Biochemist: The target is the type III-B CRISPR module-associated protein Cmr5 from Teredinibacter turnerae.

Target sequence: MTQAIAQQQNQKRAASALKWLQDNKRTQFSSELKPKSAQFPVMIHSAGLGQACAFYKSRENGTAEKALYEKLSRWLTQEMDEPIYANTPTGQSDLLAAITTSSQDKYRLAQIEAQAYLFWIKHLAKAELAGSET

Starting nanobody, numbered sequentially along the chain: QVQLVESGGGLVQAGGSLRLSCAASGSTVSFDFMGWYRQAPGKQREVVATSLLGDIAYYADSVKGRFTISRDNDKNTVDLQMNNLKPEDTADYYCRAIRIIDDDDQYDYWGQGTQVTVSS

Folding the sequences together gives this model.
Amino acid sequence: MTQAIAQQQNQKRAASALKWLQDNKRTQFSSELKPKSAQFPVMIHSAGLGQACAFYKSRENGTAEKALYEKLSRWLTQEMDEPIYANTPTGQSDLLAAITTSSQDKYRLAQIEAQAYLFWIKHLAKAELAGSET
Amino acid sequence: QVQLVESGGGLVQAGGSLRLSCAASGSTVSFDFMGWYRQAPGKQREVVATSLLGDIAYYADSVKGRFTISRDNDKNTVDLQMNNLKPEDTADYYCRAIRIIDDDDQYDYWGQGTQVTVSS
């Protein structure tokens, strides 16, 4: 992968994360986006992608955890260039379902990409949602 | 030590234009994020425009089409061209810059602000 291609992919992650955070700054869960977005990559590191996703997905609709899971799921199955878990049988892609039916090689790639994507969510949440601190 | 210094604020008639500039002193590295925020009296600070990774611009809906953010990486500056100004654009305007250090840490710098007043 050339340096220009790697920079372009990272720019797409960052742009996607920024737009999503701006679109969600007025939701009921927006006050929890900063702490929960910081916790997600830590949980992936300590417990693995599958366990972290199961925990975040298990929360009720309308929580920051559930919203973060759904965004990560869309990124890895649909929105990124060359999605790691493309072509799910239903076309209604769900990351946790795809993890359970796919190879360990795809799982390792998905965990790397999840960390790369959640890096931007975490840092941009600090930047864009820090206004609640002032 | 990094400091952000804003300039270009002032008094302008509605419909007019101003160009704000923010210079980062004390840094030879580029920032991952630079942006403009504003705070009107009695209101919370809000995002106006941001420049992420030098190429990705975001604009608040209230300024889209009227304001343009741009960077000069050689000068370590970020500018905000403000056209068709309205009285509701009256605020203190703040520059912000972020340099990400690692997965858990970043430096987050704010300028002291520059006042923009738009008279009707």

Structural biologist: The structures and the changes in binding all come from computation, and none is a measurement.

Biochemist: What does p.Leu53Ile/p.Ile100Val do to the nanobody?

Structural biologist: Predicted binding is weaker, so the starting design remains our reference. There, Leu53 in CDR2 rests against the target's Gln11 and Trp120, and Ile100 in CDR3 against its Phe119, Trp120 and His123. Moving one branch and trimming a methyl group could loosen that fit, but the variant has no reliable pose to check.

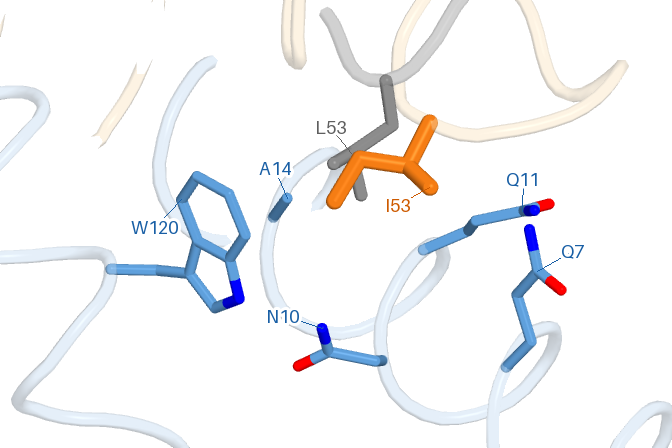
The p.Leu53Ile change near target Gln11 and Trp120, with the old side chain gray, the new one orange and target residues blue. Each close-up shows one of several predicted models, with close polar atoms joined by dashes; the text counts only contacts that most of the models share.

Biochemist: And p.Leu53Gly/p.Arg96Ile?

Structural biologist: This is expected to be a much stronger binder, and it becomes the reference. Both positions lose their steady contacts, including the hydrogen bond from CDR3's Arg96 to the backbone of target Ala127. The nanobody shifts, bringing its Val47, Thr50 and Leu52 against target Gln22, Leu18 and Gln11, respectively. Removing bulk may allow better seating, though neither change is tested alone.

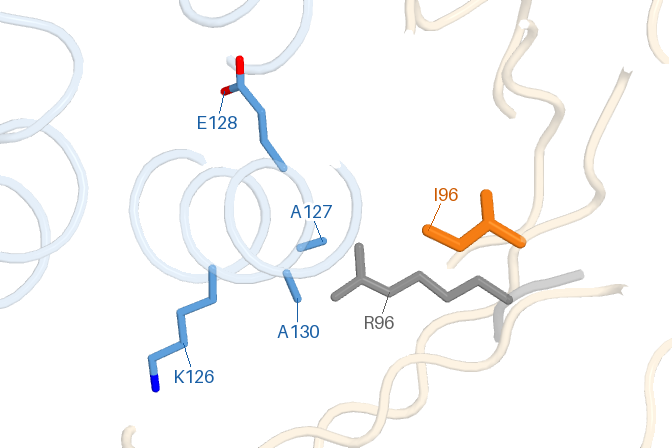
The p.Arg96Ile change beside target Ala127 and Glu128.

Biochemist: What about p.Asp55Pro/p.Ile56Thr in CDR2?

Structural biologist: The modelled interaction gets much weaker, and the reference stands. Both original residues make backbone hydrogen bonds to target Gln11, and Ile56 also lies against target Gln8, Gln11 and Lys12. Proline restricts the backbone and threonine offers less nonpolar surface, but without a dependable pose I cannot say which matters.

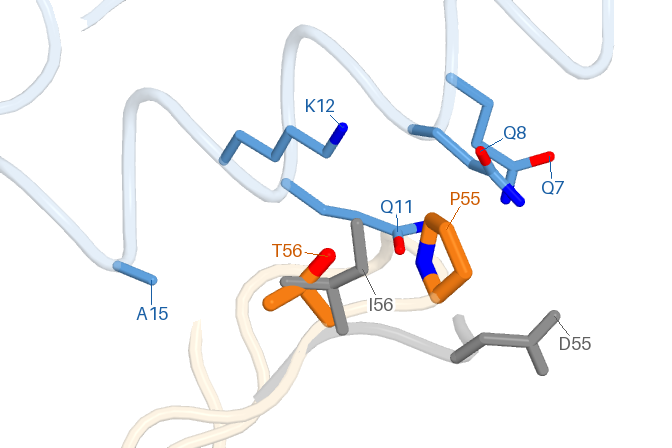
The p.Asp55Pro/p.Ile56Thr variant laid onto the reference pose, near target Gln8, Gln11 and Lys12.

Biochemist: Suppose the threonine has another partner, in p.Ile56Thr/p.Asp102Ser?

Structural biologist: The pair is predicted to be deleterious and is dropped. Thr56 keeps the contacts with target Gln11 and Lys12 but no longer reaches Gln8, and the nanobody's Asp61 loses a salt bridge to target Lys19. In CDR3, Ser102 preserves the backbone hydrogen bond to target His123, so I suspect the smaller, more polar residue at 56.

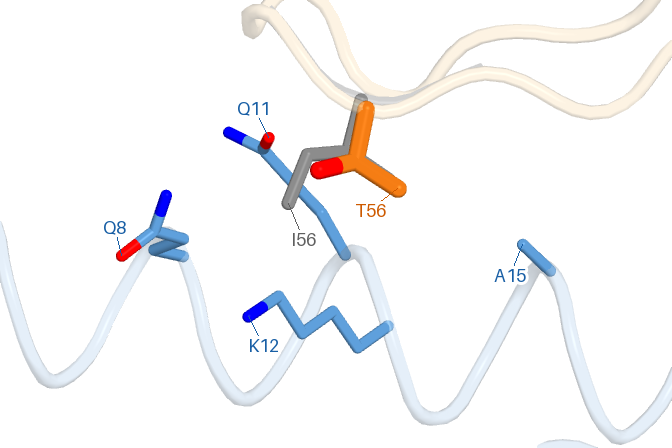
The p.Ile56Thr change among target Gln8, Gln11, Lys12 and Ala15.

Biochemist: How does p.Leu52Gln/p.Asp104Trp fare?

Structural biologist: Predicted binding is far weaker, and we keep the reference. Leu52 in CDR2 sits against target Gln11, Ala14 and Trp120, a largely nonpolar patch that probably suits glutamine poorly. Asp104 in CDR3 has a backbone hydrogen bond to target Lys126, and tryptophan swaps its charge for bulk. No convincing pose emerges, so either could be responsible.

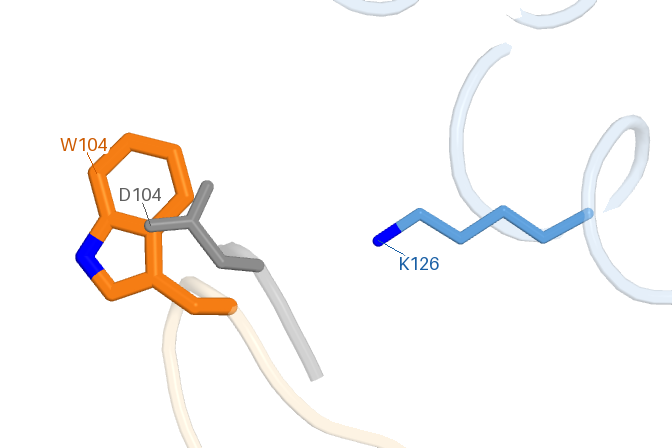
The p.Asp104Trp change near target Lys126, with the variant laid onto the reference pose.

Biochemist: What happens with p.Leu52Phe/p.Asp103Glu?

Structural biologist: The modelled interaction gets stronger, making this the new reference. Where leucine touches target Gln11, Ala14 and Trp120, Phe52 spreads across Gln11, Ala14, Ala15 and Leu18, and the nanobody's Phe33 now meets Trp120. Glu103 in CDR3 keeps a backbone hydrogen bond to target Lys122 and adds one to His123. The broad ring plausibly covers the helix better, but both changes may contribute.

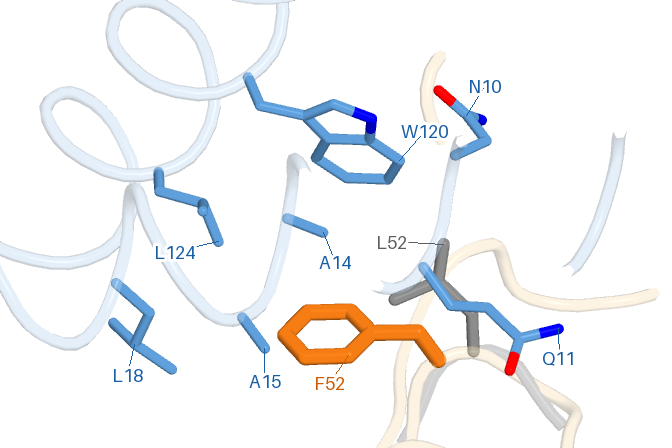
The p.Leu52Phe change among target Gln11, Ala14, Ala15, Leu18 and Trp120.

Biochemist: And p.Asp55Pro/p.Ile96Arg, which restores the arginine?

Structural biologist: It is predicted to be beneficial and takes over as the reference. Ile96 has no lasting contact, whereas Arg96 hydrogen-bonds to the backbone of target Ala127 and forms a salt bridge with Glu128. That probably outweighs Pro55 giving up the hydrogen bond to target Gln11. It also hints that the earlier large gain owed more to Gly53 than to removing arginine.

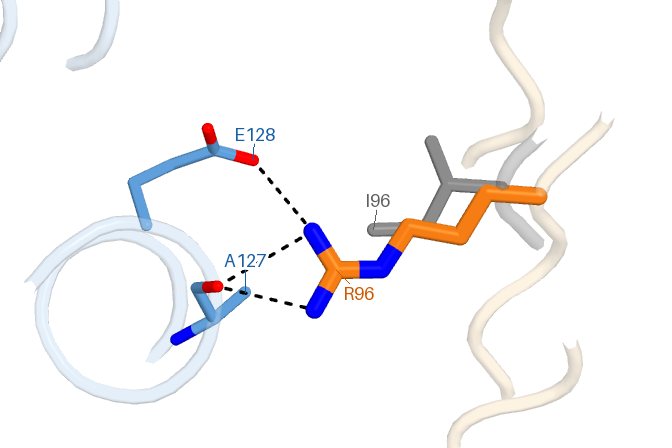
The p.Ile96Arg change beside target Ala127 and Glu128.

Biochemist: What comes of p.Phe52Tyr/p.Ile56Ser?

Structural biologist: We expect a much weaker binder, so the reference holds. In the reference, Phe52 spans target Gln11, Ala14, Ala15, Leu18, Trp120 and Leu124, but Tyr52 misses Leu18, Trp120 and Leu124. Ser56 loses target Gln8 and Lys12, along with the hydrogen bond to Gln11. Both changes seem to put polar groups where nonpolar surface fits better.

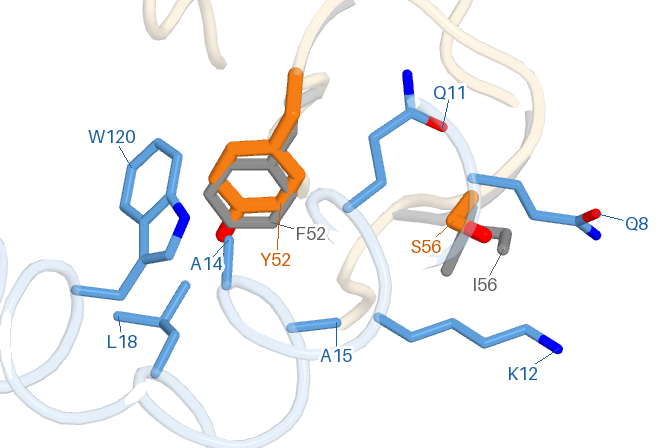
The p.Phe52Tyr/p.Ile56Ser changes near target Gln8, Gln11, Lys12, Leu18 and Trp120.

Biochemist: How about p.Phe52Met/p.Ile100Asn?

Structural biologist: Predicted binding is much weaker, and neither change is kept. Methionine is hydrophobic but lacks the flat ring of Phe52, while asparagine puts an amide where Ile100 meets target Phe119 and His123. Both could erode the packing, though the variant's placement is too uncertain to show it.

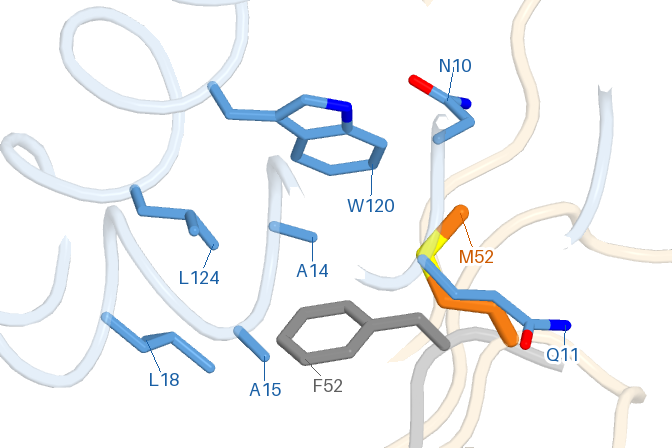
The p.Phe52Met change near target Ala14, Leu18, Trp120 and Leu124.

Biochemist: What do the arginines of p.Gly53Arg/p.Tyr58Arg do?

Structural biologist: They are predicted to be strongly deleterious, leaving the reference in place. Gly53 only grazes target Gln11, while Tyr58, also in CDR2, lies along target Leu18, Lys19 and Gln22. Arginine might crowd the first site and repel Lys19 at the second, but there is no trustworthy pose to confirm either idea.

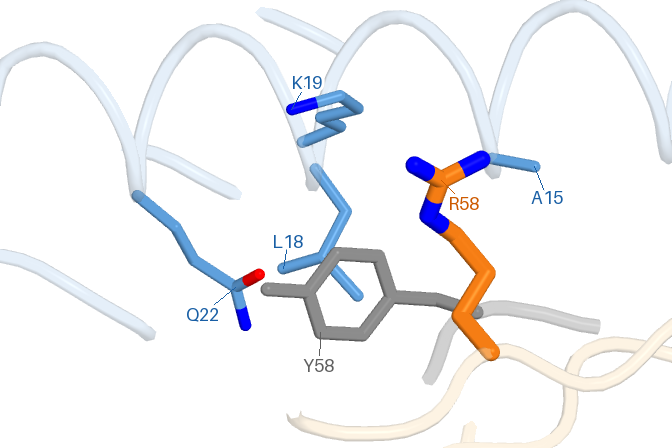
The p.Tyr58Arg change near target Leu18, Lys19 and Gln22.

Biochemist: And p.Phe33Glu/p.Glu103Asp?

Structural biologist: The modelled interaction gets far weaker, so the pair is discarded. Phe33 in CDR1 contacts target Trp120, Leu124 and Ala127, whereas Glu33 merely brushes target Gln39 in a different pose. Asp103 retains a salt bridge to target Lys122 but loses the backbone hydrogen bonds to Lys122 and His123. A charge facing that hydrophobic patch is the likelier disruption.

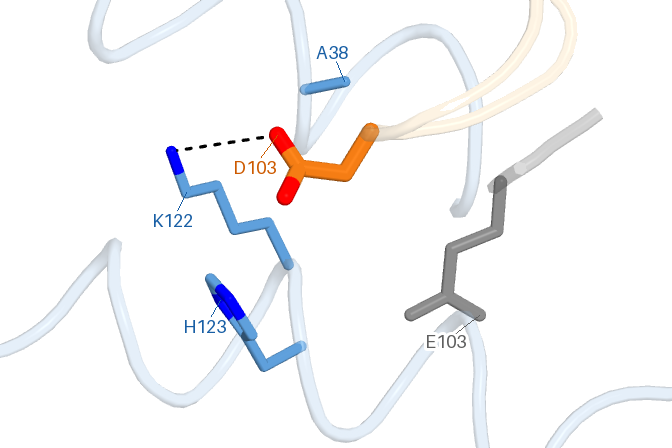
The p.Glu103Asp change near target Lys122 and His123, with the reference nanobody laid onto the new pose.

Biochemist: What about p.Phe33Val/p.Asp108Ser?

Structural biologist: This design is expected to be a stronger binder, and we adopt it as the reference. Val33 keeps only the contact with target Trp120, but the nanobody's Ile100 now reaches Trp120 too, and its Gln106 settles against target His123. In CDR3, Ser108 skims target Thr134, where aspartate has no steady partner. A smaller hydrophobic residue at 33 may let CDR3 sit closer, though removing the charge could also help.

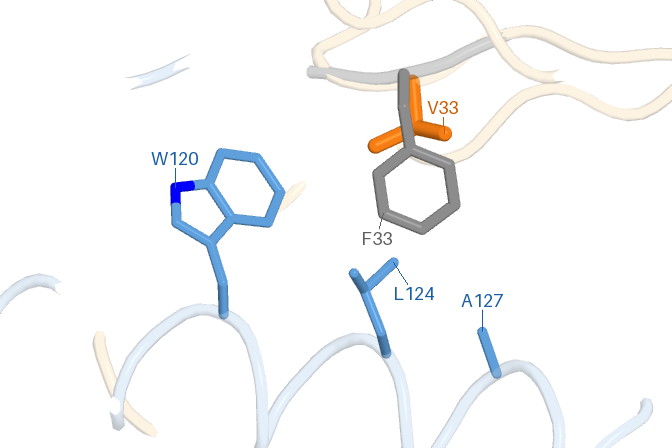
The p.Phe33Val change near target Trp120, Leu124 and Ala127.

Biochemist: Does p.Asp104Asn/p.Ser108Asn alter anything?

Structural biologist: It is predicted to be neutral, and the reference stays. Asn104 loses the salt bridge to target Lys122 but keeps the backbone hydrogen bond to Lys126. Position 108 remains peripheral, now just brushing target Ala127. The salt bridge seems dispensable, perhaps because water competes for those charges.

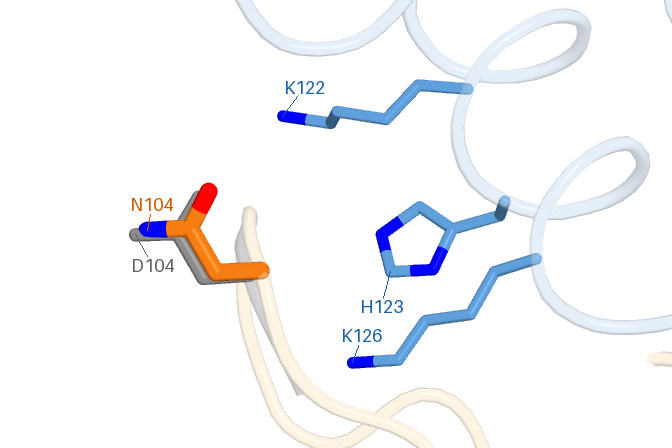
The p.Asp104Asn change near target Lys122, His123 and Lys126.

Biochemist: How do two tyrosines, p.Phe52Tyr/p.Glu103Tyr, compare?

Structural biologist: Predicted binding is far weaker, so they are not carried forward. Tyr103 preserves the backbone hydrogen bonds to target Lys122 and His123 and adds contact with Pro41. Tyr52 again loses target Leu18 and Leu124. That repetition suggests the hydroxyl fits poorly, although the lost charge at 103 may also count.

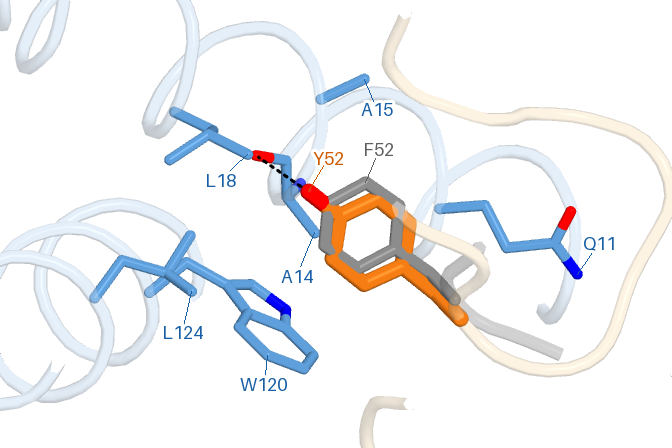
The p.Phe52Tyr change among target Ala14, Leu18, Trp120 and Leu124.

Biochemist: And p.Thr50Ser/p.Tyr58Phe in CDR2?

Structural biologist: The modelled interaction is about the same, and we stay with the reference. Ser50 makes only faint contact with target Leu18, which threonine rests against. Phe58 keeps the tyrosine's contacts with target Leu18 and Lys19 and adds Gln22. The ring at 58 seems to matter more than its hydroxyl, unless the changes offset each other.

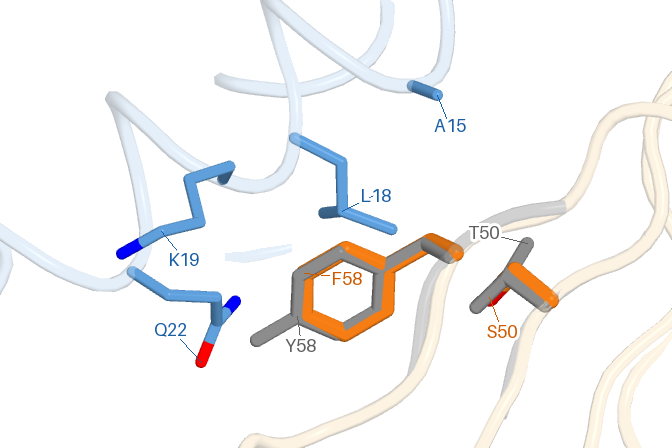
The p.Thr50Ser/p.Tyr58Phe changes near target Leu18, Lys19 and Gln22.

Biochemist: What is the effect of p.Val33Ser/p.Arg96Trp?

Structural biologist: A weaker binder is expected, so the reference is unchanged. Ser33 lets go of target Trp120. Trp96 only grazes target Leu124, giving up arginine's bonds to Ala127 and Glu128, and the nanobody's framework Tyr37 loses Glu128 as well. New contacts elsewhere apparently fail to compensate.

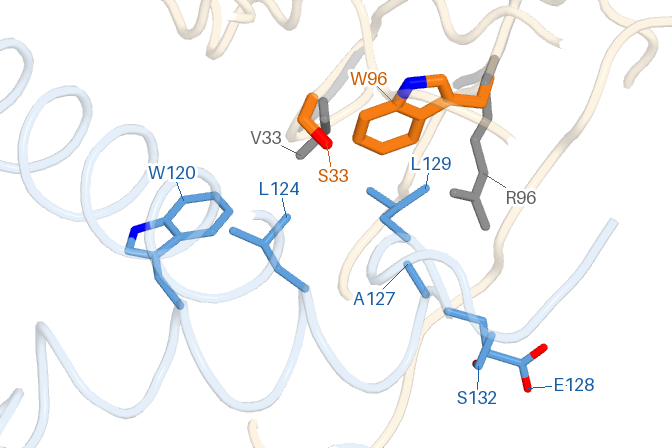
The p.Val33Ser/p.Arg96Trp changes near target Trp120, Leu124, Ala127 and Glu128.

Biochemist: What about p.Asp102Asn/p.Asp105Asn in CDR3?

Structural biologist: Predicted binding is essentially unchanged, and the reference remains. Asn102 makes the same backbone hydrogen bond to target His123, and position 105 stays on the fringe of target His123 and Lys126. Neither charge appears to contribute much.

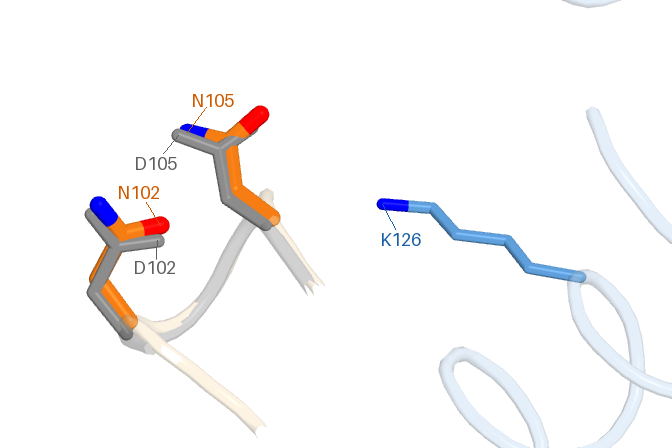
The p.Asp102Asn/p.Asp105Asn changes near target Lys126.

Biochemist: And p.Ile56Gly/p.Glu103Asp?

Structural biologist: The combination is predicted to be deleterious and is set aside. Asp103 keeps the backbone hydrogen bonds to target Lys122 and His123. Gly56, however, gives up isoleucine's packing against target Gln8, Gln11 and Lys12, and its hydrogen bond to Gln11. That is the likelier cost, consistent with the threonine and serine designs.

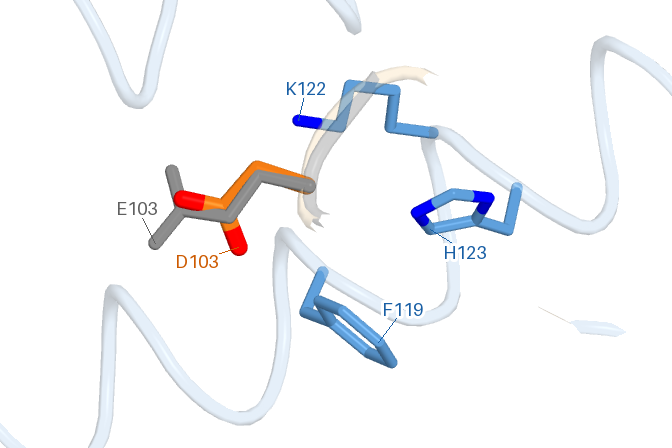
The p.Glu103Asp change near target Phe119, Lys122 and His123.

Biochemist: Which design comes out best overall?

Structural biologist: The current reference, which differs from the start by p.Phe33Val/p.Leu52Phe/p.Leu53Gly/p.Asp55Pro/p.Asp103Glu/p.Asp108Ser. Its predicted binding is much stronger than the starting design's, and its interface is modelled with confidence.

Its sequence is: QVQLVESGGGLVQAGGSLRLSCAASGSTVSFDVMGWYRQAPGKQREVVATSFGGPIAYYADSVKGRFTISRDNDKNTVDLQMNNLKPEDTADYYCRAIRIIDEDDQYSYWGQGTQVTVSS

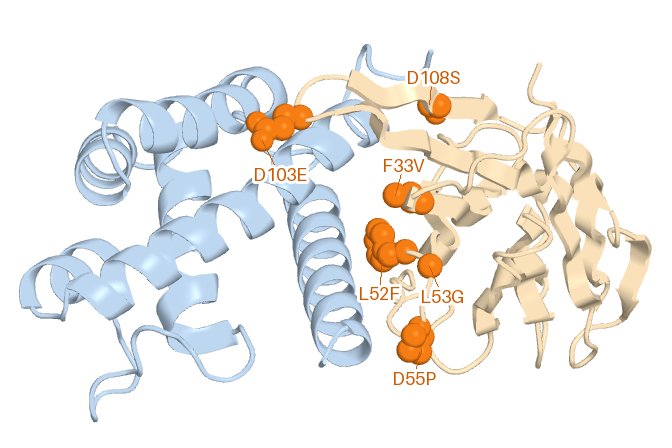
The whole final complex, with the target pale blue, the nanobody pale orange and side chains that differ from the start as orange spheres.

Biochemist: So what does this target want from a binder?

Structural biologist: The predictions favor nonpolar coverage of its helices, with the caveat that changes always come in pairs. The nanobody's Phe52 is central, spanning target Ala14, Ala15, Leu18, Trp120 and Leu124. Around it, they favor Ile56 against target Gln8, Gln11 and Lys12, an aromatic ring at 58 against Leu18 and Lys19, Ile100 against Phe119, Trp120 and His123, and a compact hydrophobic residue at 33 against Trp120. Glycine at 53 seems to leave useful room.

Among polar contacts, they favor the nanobody's Arg96 pairing with target Ala127 and Glu128. CDR3 positions 102 to 104 hold target Lys122, His123 and Lys126 mainly through backbone hydrogen bonds, and the charges at 102, 104 and 105 look optional.

On the nanobody, the predictions argue against tyrosine, glutamine or methionine at 52, smaller residues at 56 or 100, polar or charged ones at 33, tryptophan at 96, and arginines at 53 and 58 together.